# Mutating a nanobody against a bacterial DUF4258 protein

The target is a bacterial DUF4258 domain-containing protein, represented by this sequence: MDKPIRFDRHAKRRMKWRKISEEEVFSVINEPDKSETSIKGRINLYKGIGQRYLKVTYKEFSKEILIISVVDKGGV

The binder is a nanobody (VHH) with this starting sequence: QVQLVESGGGMVQPGGSLRLSCAASGFTVIDYPMAWVRRAPGKGPEWVSTISPGSGNTYYADSVKGRFTISRDNAKNTLYLQMNSLKPEDTALYYCARGKGIGGYSSVGGYGYWGQGTQVTVSS

Computed backbone of the complex, before any changes:
């Protein structure tokens, strides 16, 4: 039942600029530290990876999971 | 602390119905993937059904599809499994589980917190 994961073009662009790998995003979505619902059927996932604290926002559709944004919240 | 407490198990004849409940505390059920996993006598754990976070897409093992329905009541922070048309092979200890992430719904390893289970016995 694993749906394909697609990245929104804006999310991919931010990942490139911030040098966030798809591997790091997969680590967040497979084993987040925290999960929370958001508006418009979206889910926020959080995970600390090294010095990063990543927030990945996704939406689950019938045939795919779309990664809408990837943000490094900073190491605080 | 995260706690999951299952209830509603019992003995039922083939063709019967049962509804299982799982009261959750220490987190909000809508925020995480939630699942039912069962362990039949002499067998390892078998994934049964999952409801995804948020708007709640539902997923079922082929062996229960069309007979079982997963749902949740967000106001009561409770997960449910409606089991209809029960068969002897549905006899098992049923666990409520919380998912780690969005992958691995049909894998037992995708679930990090478990209850102690509630027994369902289907016999003539």
């Amino acid at each position: 039942m694993d749906k394909p994961i697609r990245f929104d073009r804006h999310a991919k662009r931010r990942m490139k600029w911030r040098k966030i790998s798809e591997e790091e995003v997969f680590s967040v979505i497979n084993e987040p530290d925290k999960s929370e619902t958001s508006i418009k059927g979206r889910i926020n996932l959080y995970k600390g990876i090294g010095q990063r604290y990543l927030k990945v926002t996704y939406k689950e559709f019938s045939k795919e999971i779309l990664i809408i944004s990837v943000v490094d919240k900073g190491g605080v | 602390q995260v706690q999951l407490v299952e209830s509603g198990g019992g003995m039922v004849q083939p063709g019967g119905s049962l509804r299982l409940s799982c009261a959750a505390s220490g987190f909000t059920v809508i925020d995480y993937p939630m699942a039912w996993v069962r362990r039949a006598p002499g067998k390892g754990p078998e994934w049964v059904s999952t409801i995804s976070p948020g708007s709640g897409n539902t997923y079922y093992a082929d062996s229960v599809k069309g007979r079982f329905t997963i749902s949740r009541d967000n106001a009561k922070n409770t997960l449910y499994l409606q089991m209809n048309s029960l068969k002897p092979e549905d006899t098992a200890l049923y666990y409520c589980a919380r998912g780690k992430g969005i992958g691995g719904y049909s894998s037992v390893g995708g679930y990090g917190y478990w209850g102690q289970g509630t027994q369902v016995t289907v016999s003539s």

The site spans the target's N-terminus, a helix ending at Ile29 and Asn30, and neighboring strands. In the starting model, the binder's CDR1 lies along target Ser35 to Thr37, CDR2 meets Lys3, Ile43 and Glu60, and CDR3 reaches a hydrophobic patch formed by Ile29, Tyr58 and Ile65. Numbering runs sequentially along each chain and follows no antibody scheme.

The structures and the effects on binding are all computational predictions, and none has been measured by experiment. Each mutant is made from, and compared with, the best design so far, called the incumbent.

## P53A and N57T

In CDR2, Pro53 rests against target Ile43, while Asn57 contacts and hydrogen-bonds to target Glu60. Changing them to alanine and threonine leaves the ranking about level, so the starting design remains the incumbent.

Ala53 keeps the Ile43 contact, whereas Thr57 only grazes target Lys3 and Glu60. A new hydrogen bond from the backbone of binder Gly104 to target Asp2 may offset the loss.

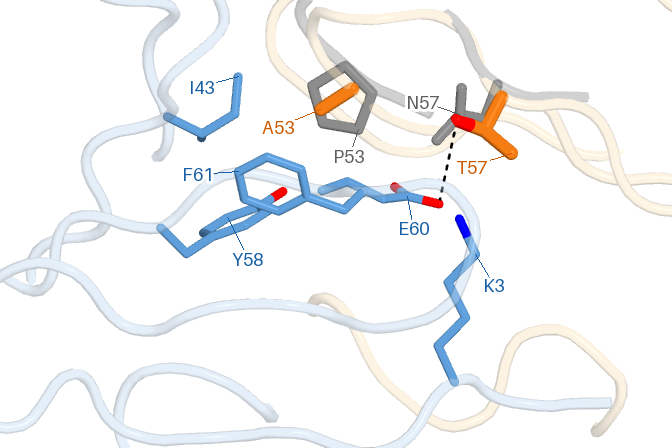
N57T and P53A are shown near target Lys3, Ile43 and Glu60, with old side chains gray, new ones orange and target residues blue. Each close-up shows one of several predicted models, with close polar atoms joined by dashes; the description keeps to bonds found in a majority of the models.

## P53A and G99A

Alanine again replaces the proline beside target Ile43, and also replaces CDR3 Gly99, which has no stable target contact. This mutant comes out ahead in the prediction and becomes the incumbent.

Ala53 still meets Ile43, and Ala99 stays out of steady contact. Elsewhere, binder Tyr105 gains packing and a hydrogen bond with target Glu60, binder Ser106 bonds to the backbone of target Met1, and binder Asn57 loses its bond to the Glu60 side chain. Alanine may restrict CDR3 usefully, but G99A is not tested alone.

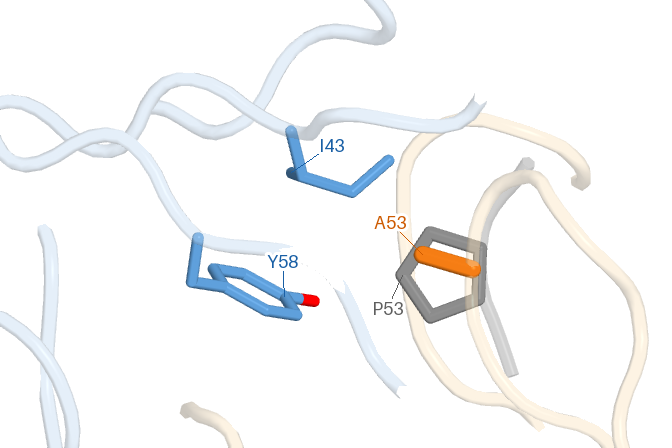
P53A is shown with target Ile43 and Tyr58.

## T28N and N57L

Thr28 in CDR1 makes no lasting contact, and Asn57 now hydrogen-bonds to the backbone of target Glu60. Substituting asparagine and leucine, respectively, is predicted to improve binding, and both mutations are carried forward.

Asn28 remains uninvolved, while Leu57 lies against target Glu60 and Phe61. Burying nonpolar surface there is a plausible source of the gain, although the mutations are not separated.

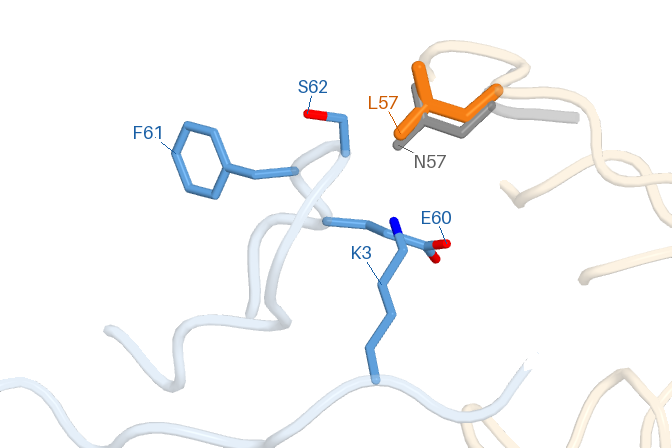
N57L is shown with target Lys3, Glu60, Phe61 and Ser62.

## Y59R and G104A

Binder Tyr59 leans on target Lys3 and hydrogen-bonds to it and to Glu60, while the backbone of binder Gly104 bonds to target Asp2. With arginine at 59 and alanine at 104, the mutant ranks far lower.

Arg59 forms a salt bridge with Asp2, and binder Ser106 also bonds to that aspartate, but Ala104 loses contact. The new interactions apparently cannot replace the tyrosine's link between Lys3 and Glu60, though losing glycine could also strain the loop.

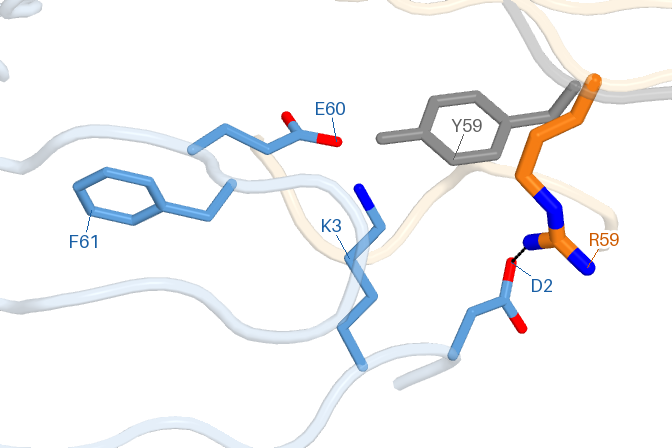
Y59R is shown with target Asp2, Lys3 and Glu60.

## Y105T

Tyr105 in CDR3 both contacts and hydrogen-bonds to target Glu60. Threonine in its place is predicted to be severely damaging.

Thr105 touches target Asn30 instead, and binder Tyr59 settles against Glu60. Threonine retains a hydroxyl but probably lacks the reach and broad surface that the ring supplies.

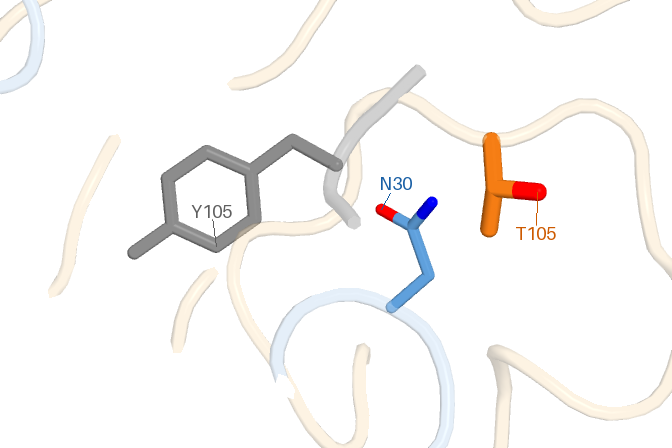
Y105T is shown beside target Asn30, with the old binder superimposed on the new pose.

## I30G

Glycine removes the side chain of CDR1 Ile30, which sits against target Thr37. The change is computed to be unfavorable.

Gly30 merely brushes target Thr37 and Ile43. Lost packing and a more flexible backbone could both contribute.

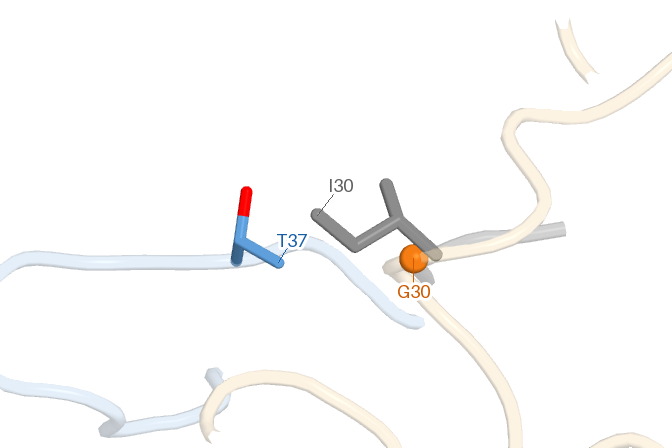
I30G is shown with target Thr37.

## A53V and I102V

Two binder residues become valine. Ala53 touches target Ile43, while Ile102 nestles among target Ile29, Tyr58 and Ile65 and shares a backbone hydrogen bond with Ile29. The mutant falls far behind in the prediction.

Both valines retain these partners, and binder Lys100 gains contact with target Glu31, so the contacts do not explain the drop. Crowding at 53 or incomplete filling at 102 is possible.

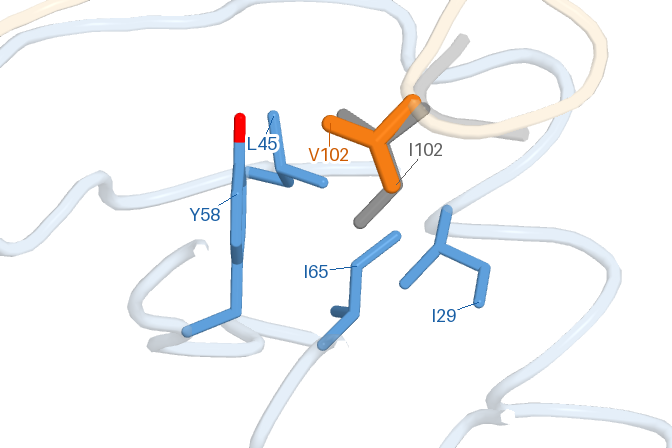
I102V is shown with target Ile29, Leu45, Tyr58 and Ile65.

## L57E

Binder Leu57, which covers parts of target Glu60 and Phe61, becomes glutamate. The mutant ranks lower than the incumbent.

Glu57 contacts target Phe61 and Ser62 and no longer rests on Glu60. Repulsion between the carboxylates, together with reduced hydrophobic surface, is a likely explanation.

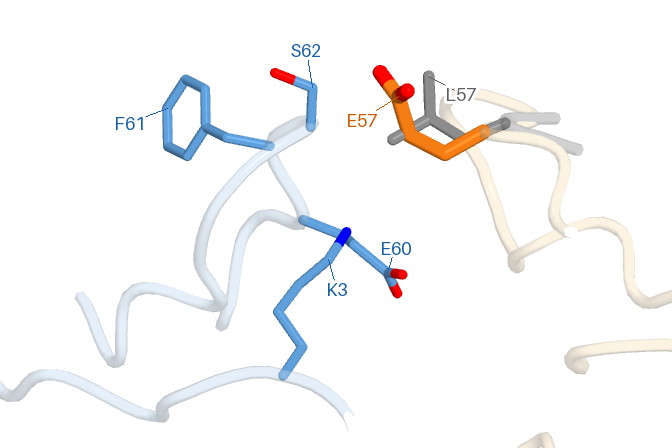
L57E is shown with target Glu60, Phe61 and Ser62.

## I102F

Phenylalanine replaces binder Ile102 in the patch formed by target Ile29, Tyr58 and Ile65. This mutation is predicted to impair binding greatly.

Phe102 keeps those partners and the backbone hydrogen bond, and it also reaches target Leu45. Touching more residues need not mean fitting better: the flat ring may suit this surface less well than isoleucine's branched chain.

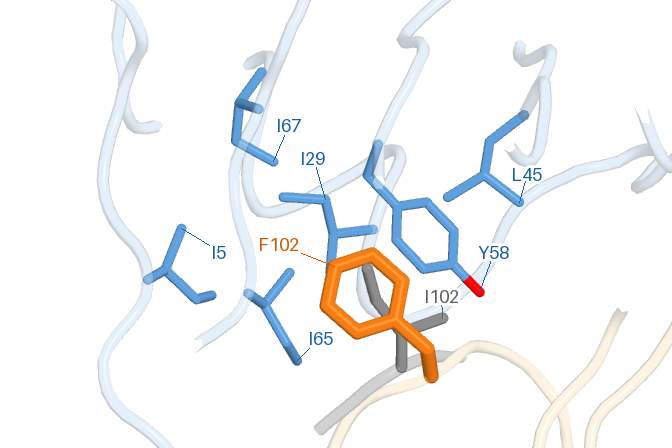
I102F is shown with target Ile29, Leu45, Tyr58 and Ile65.

## L57T and I102L

Threonine replaces binder Leu57 beside target Glu60 and Phe61, and leucine replaces binder Ile102 in the hydrophobic patch. The pair is computed to be strongly unfavorable.

Thr57 has no persistent partner, whereas Leu102 preserves the isoleucine's contacts. Lost packing at 57 is the visible defect, but the different branching at 102 may matter too.

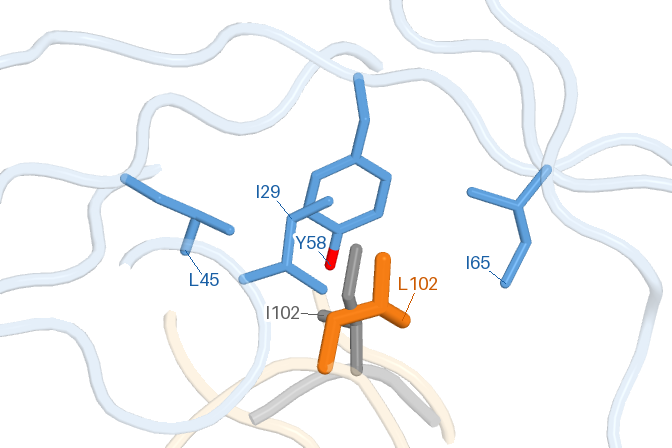
I102L is shown with target Ile29, Leu45, Tyr58 and Ile65.

## G103L

Gly103 in CDR3 makes only glancing contact with target Asp2. Leucine here is predicted to be advantageous, and the mutant becomes the incumbent.

Leu103 lies against target Ile29 and Asn30 at the end of the helix. It probably extends the buried surface around binder Ile102, using space that glycine leaves empty.

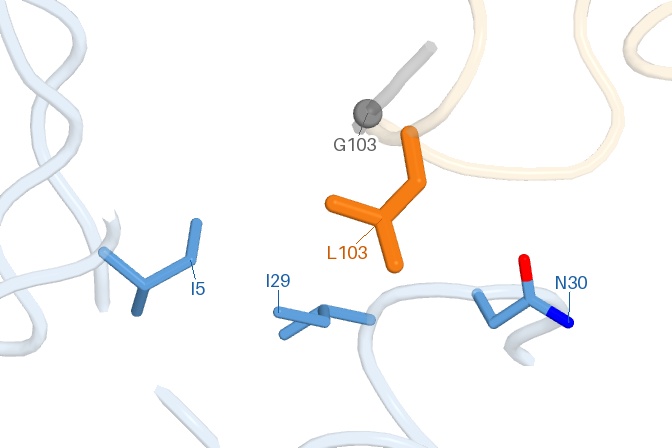
G103L is shown with target Ile5, Ile29 and Asn30.

## D31L

Asp31 in CDR1 contacts target Glu36, hydrogen-bonds through its backbone to Ser35, and uses its carboxylate to bond with the backbone and side chain of Thr37. With leucine substituted, the design ranks much lower.

Leu31 keeps the backbone bond and lies along the same strand, but its side chain cannot hydrogen-bond to Thr37. Binder Ile30 and Ala53 also lose their packing, and binder Tyr32 loses a bond to the backbone of target Ser35. The aspartate thus appears to hold this side of the interface in register.

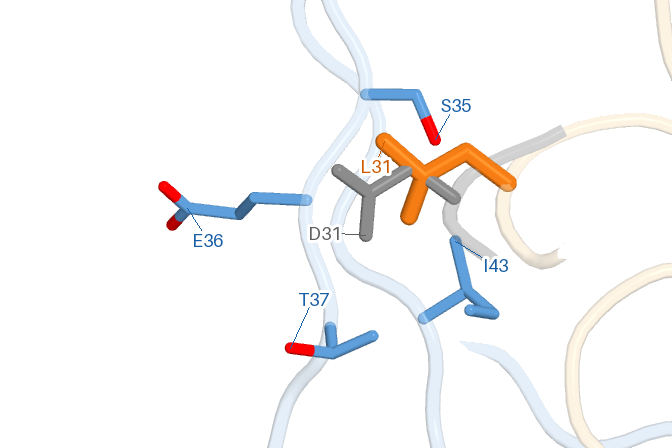
D31L is shown with target Ser35, Glu36, Thr37 and Ile43.

## A99G and L103G

Glycine returns at two CDR3 positions, replacing Ala99, which has no steady partner, and Leu103, which meets target Ile29 and Asn30. The mutant comes out behind in the prediction.

Gly103 only skims target Asp2, and binder Tyr59 loses a contact with target Met1. Removing the leucine could account for the result, leaving the contribution of Ala99 unresolved.

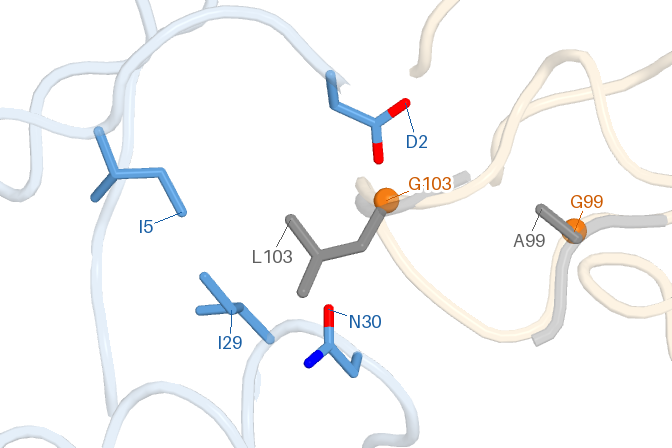
L103G and A99G are shown with target Asp2, Ile29 and Asn30.

## K100T and I102V

Binder Lys100, alongside target Glu31, becomes threonine, while binder Ile102 in the hydrophobic patch becomes valine. Together the mutations are predicted to be highly damaging.

Thr100 scarcely reaches target Asn30, Glu31 and Pro32. Val102 keeps its backbone bond but trades target Ile65 for Leu45. Either shortened side chain could be responsible, although both mutants containing Val102 fare poorly.

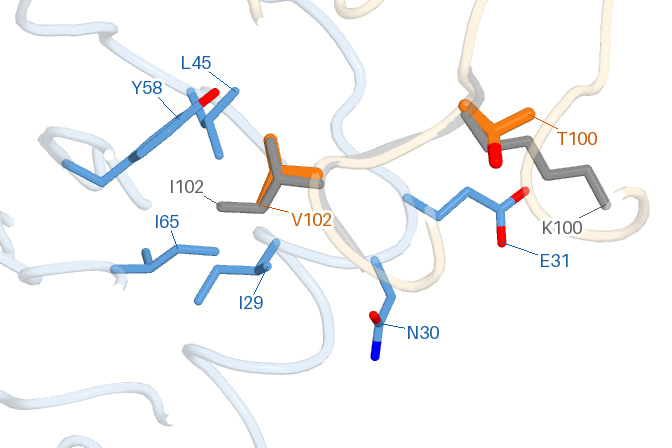
I102V and K100T are shown with target Ile29, Glu31, Leu45, Tyr58 and Ile65.

## I102F and Y105D

Phenylalanine again replaces binder Ile102 among target Ile29, Tyr58 and Ile65. Aspartate replaces binder Tyr105, which now touches target Met1 as well as bonding to Glu60. This combination ranks far below the incumbent.

Phe102 retains the backbone bond but shifts to target Pro32, Ser35, Leu45 and Tyr58, and binder Tyr32 loses its bond to Ser35. Asp105 makes only marginal contact with target Asp2. Both positions have already proved sensitive in the models, and a carboxylate probably sits poorly near Asp2 and Glu60.

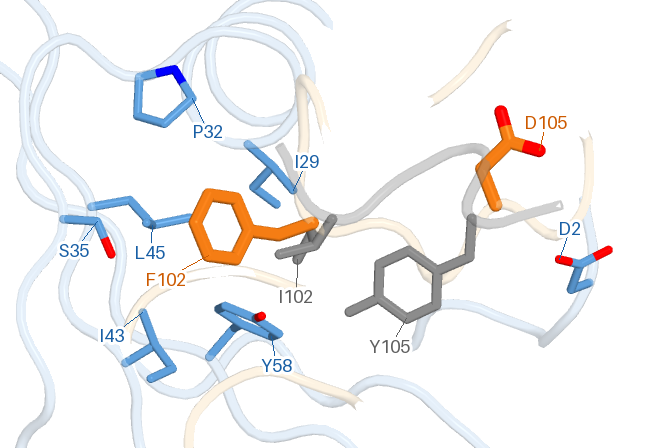
I102F and Y105D are shown with target Asp2, Ile29, Pro32, Ser35, Leu45 and Tyr58.

## L57T

This time the only mutation is threonine for binder Leu57, the neighbor of target Glu60 and Phe61. It is predicted to impair binding.

Thr57 just grazes target Lys3 and Glu60, supporting the inference that leucine's reach and nonpolar surface matter. The drop is smaller than for L57T with I102L, which hints that Leu102 carries its own cost, although the incumbents differ.

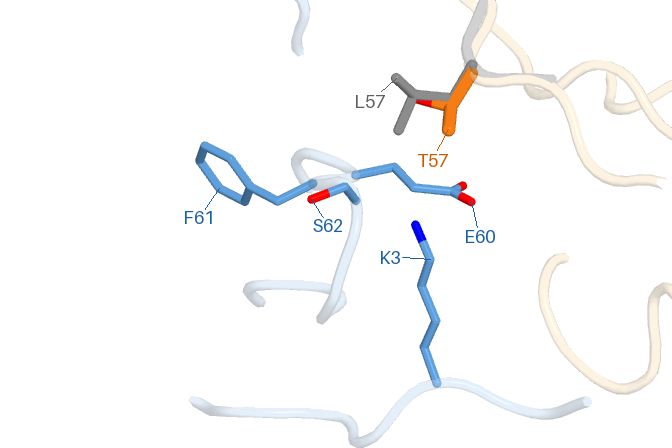
L57T is shown with target Lys3, Glu60 and Phe61.

## S55K

Ser55 in CDR2 lies at the fringe of target Glu60. Lysine is predicted to be tolerated, with no clear gain, so the incumbent keeps serine.

Lys55 forms no stable contact. It probably remains in solvent, illustrating that a nearby opposite charge does not guarantee a salt bridge.

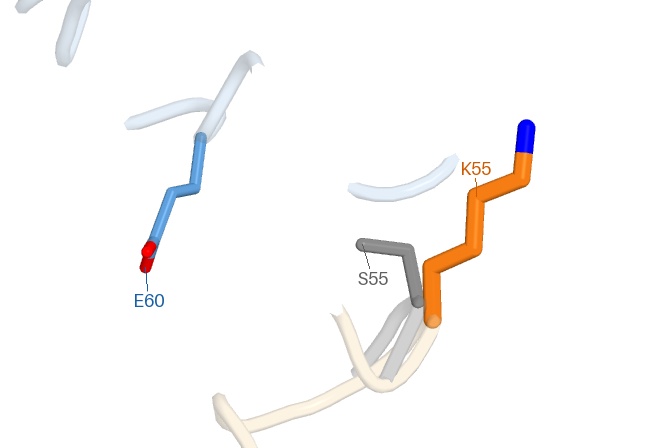
S55K is shown with target Glu60.

## L57T and L103S

Small polar residues replace two binder leucines: Leu57 beside target Glu60 and Phe61, and Leu103 beside target Ile29 and Asn30. The result is computed to be very unfavorable.

Thr57 again makes little contact. Ser103 hydrogen-bonds to Asn30 but gives up the leucine's packing, and binder Tyr105 leaves Glu60 while its backbone bonds to target Asp2. Since L57T alone costs less, L103S appears to add to the damage.

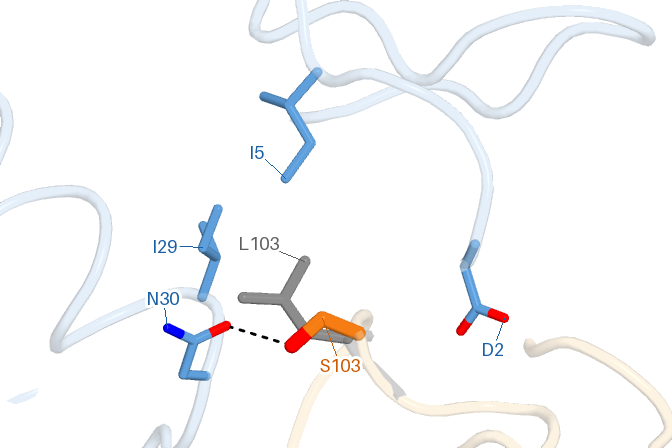
L103S is shown with target Asp2, Ile5, Ile29 and Asn30.

## The design with T28N, P53A, N57L, G99A and G103L

The last incumbent is the best design overall. It ranks far higher than the starting nanobody, and its interface is predicted with confidence.

Its sequence is: QVQLVESGGGMVQPGGSLRLSCAASGFNVIDYPMAWVRRAPGKGPEWVSTISAGSGLTYYADSVKGRFTISRDNAKNTLYLQMNSLKPEDTALYYCARAKGILGYSSVGGYGYWGQGTQVTVSS

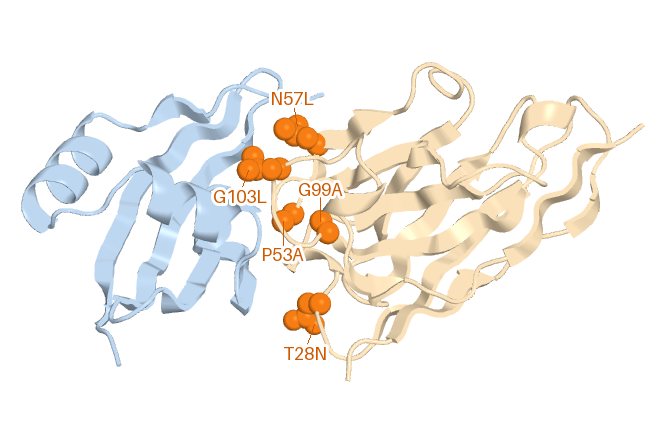
The final complex is shown with the target pale blue, the binder pale orange and side chains that differ from the start as orange spheres.

## What this target wants from a binder

The predictions favor closely fitted aliphatic side chains. Binder Ile102 suits the patch of target Ile29, Tyr58 and Ile65, binder Leu103 covers the adjoining helix end, and binder Leu57 lies against target Glu60 and Phe61. Binder Ile30 adds packing at target Thr37. Alanines at 53 and 99 are favored as a pair, while Asn28 has no demonstrated role.

The models also favor specific polar anchors: aspartate at binder position 31 to hydrogen-bond with target Thr37, and tyrosine at 105 to reach target Glu60. Binder Tyr59 and Lys100 seem worth keeping, though each is changed only in a double mutant.

The predictions argue against an aromatic ring at 102 and, less directly, against valine or leucine there. They also disfavor an acidic residue at 57, leucine at 31, and shortened side chains at 30, 57, 103 or 105. On this surface, a new salt bridge or hydrogen bond is not expected to repay the loss of a well-fitted side chain.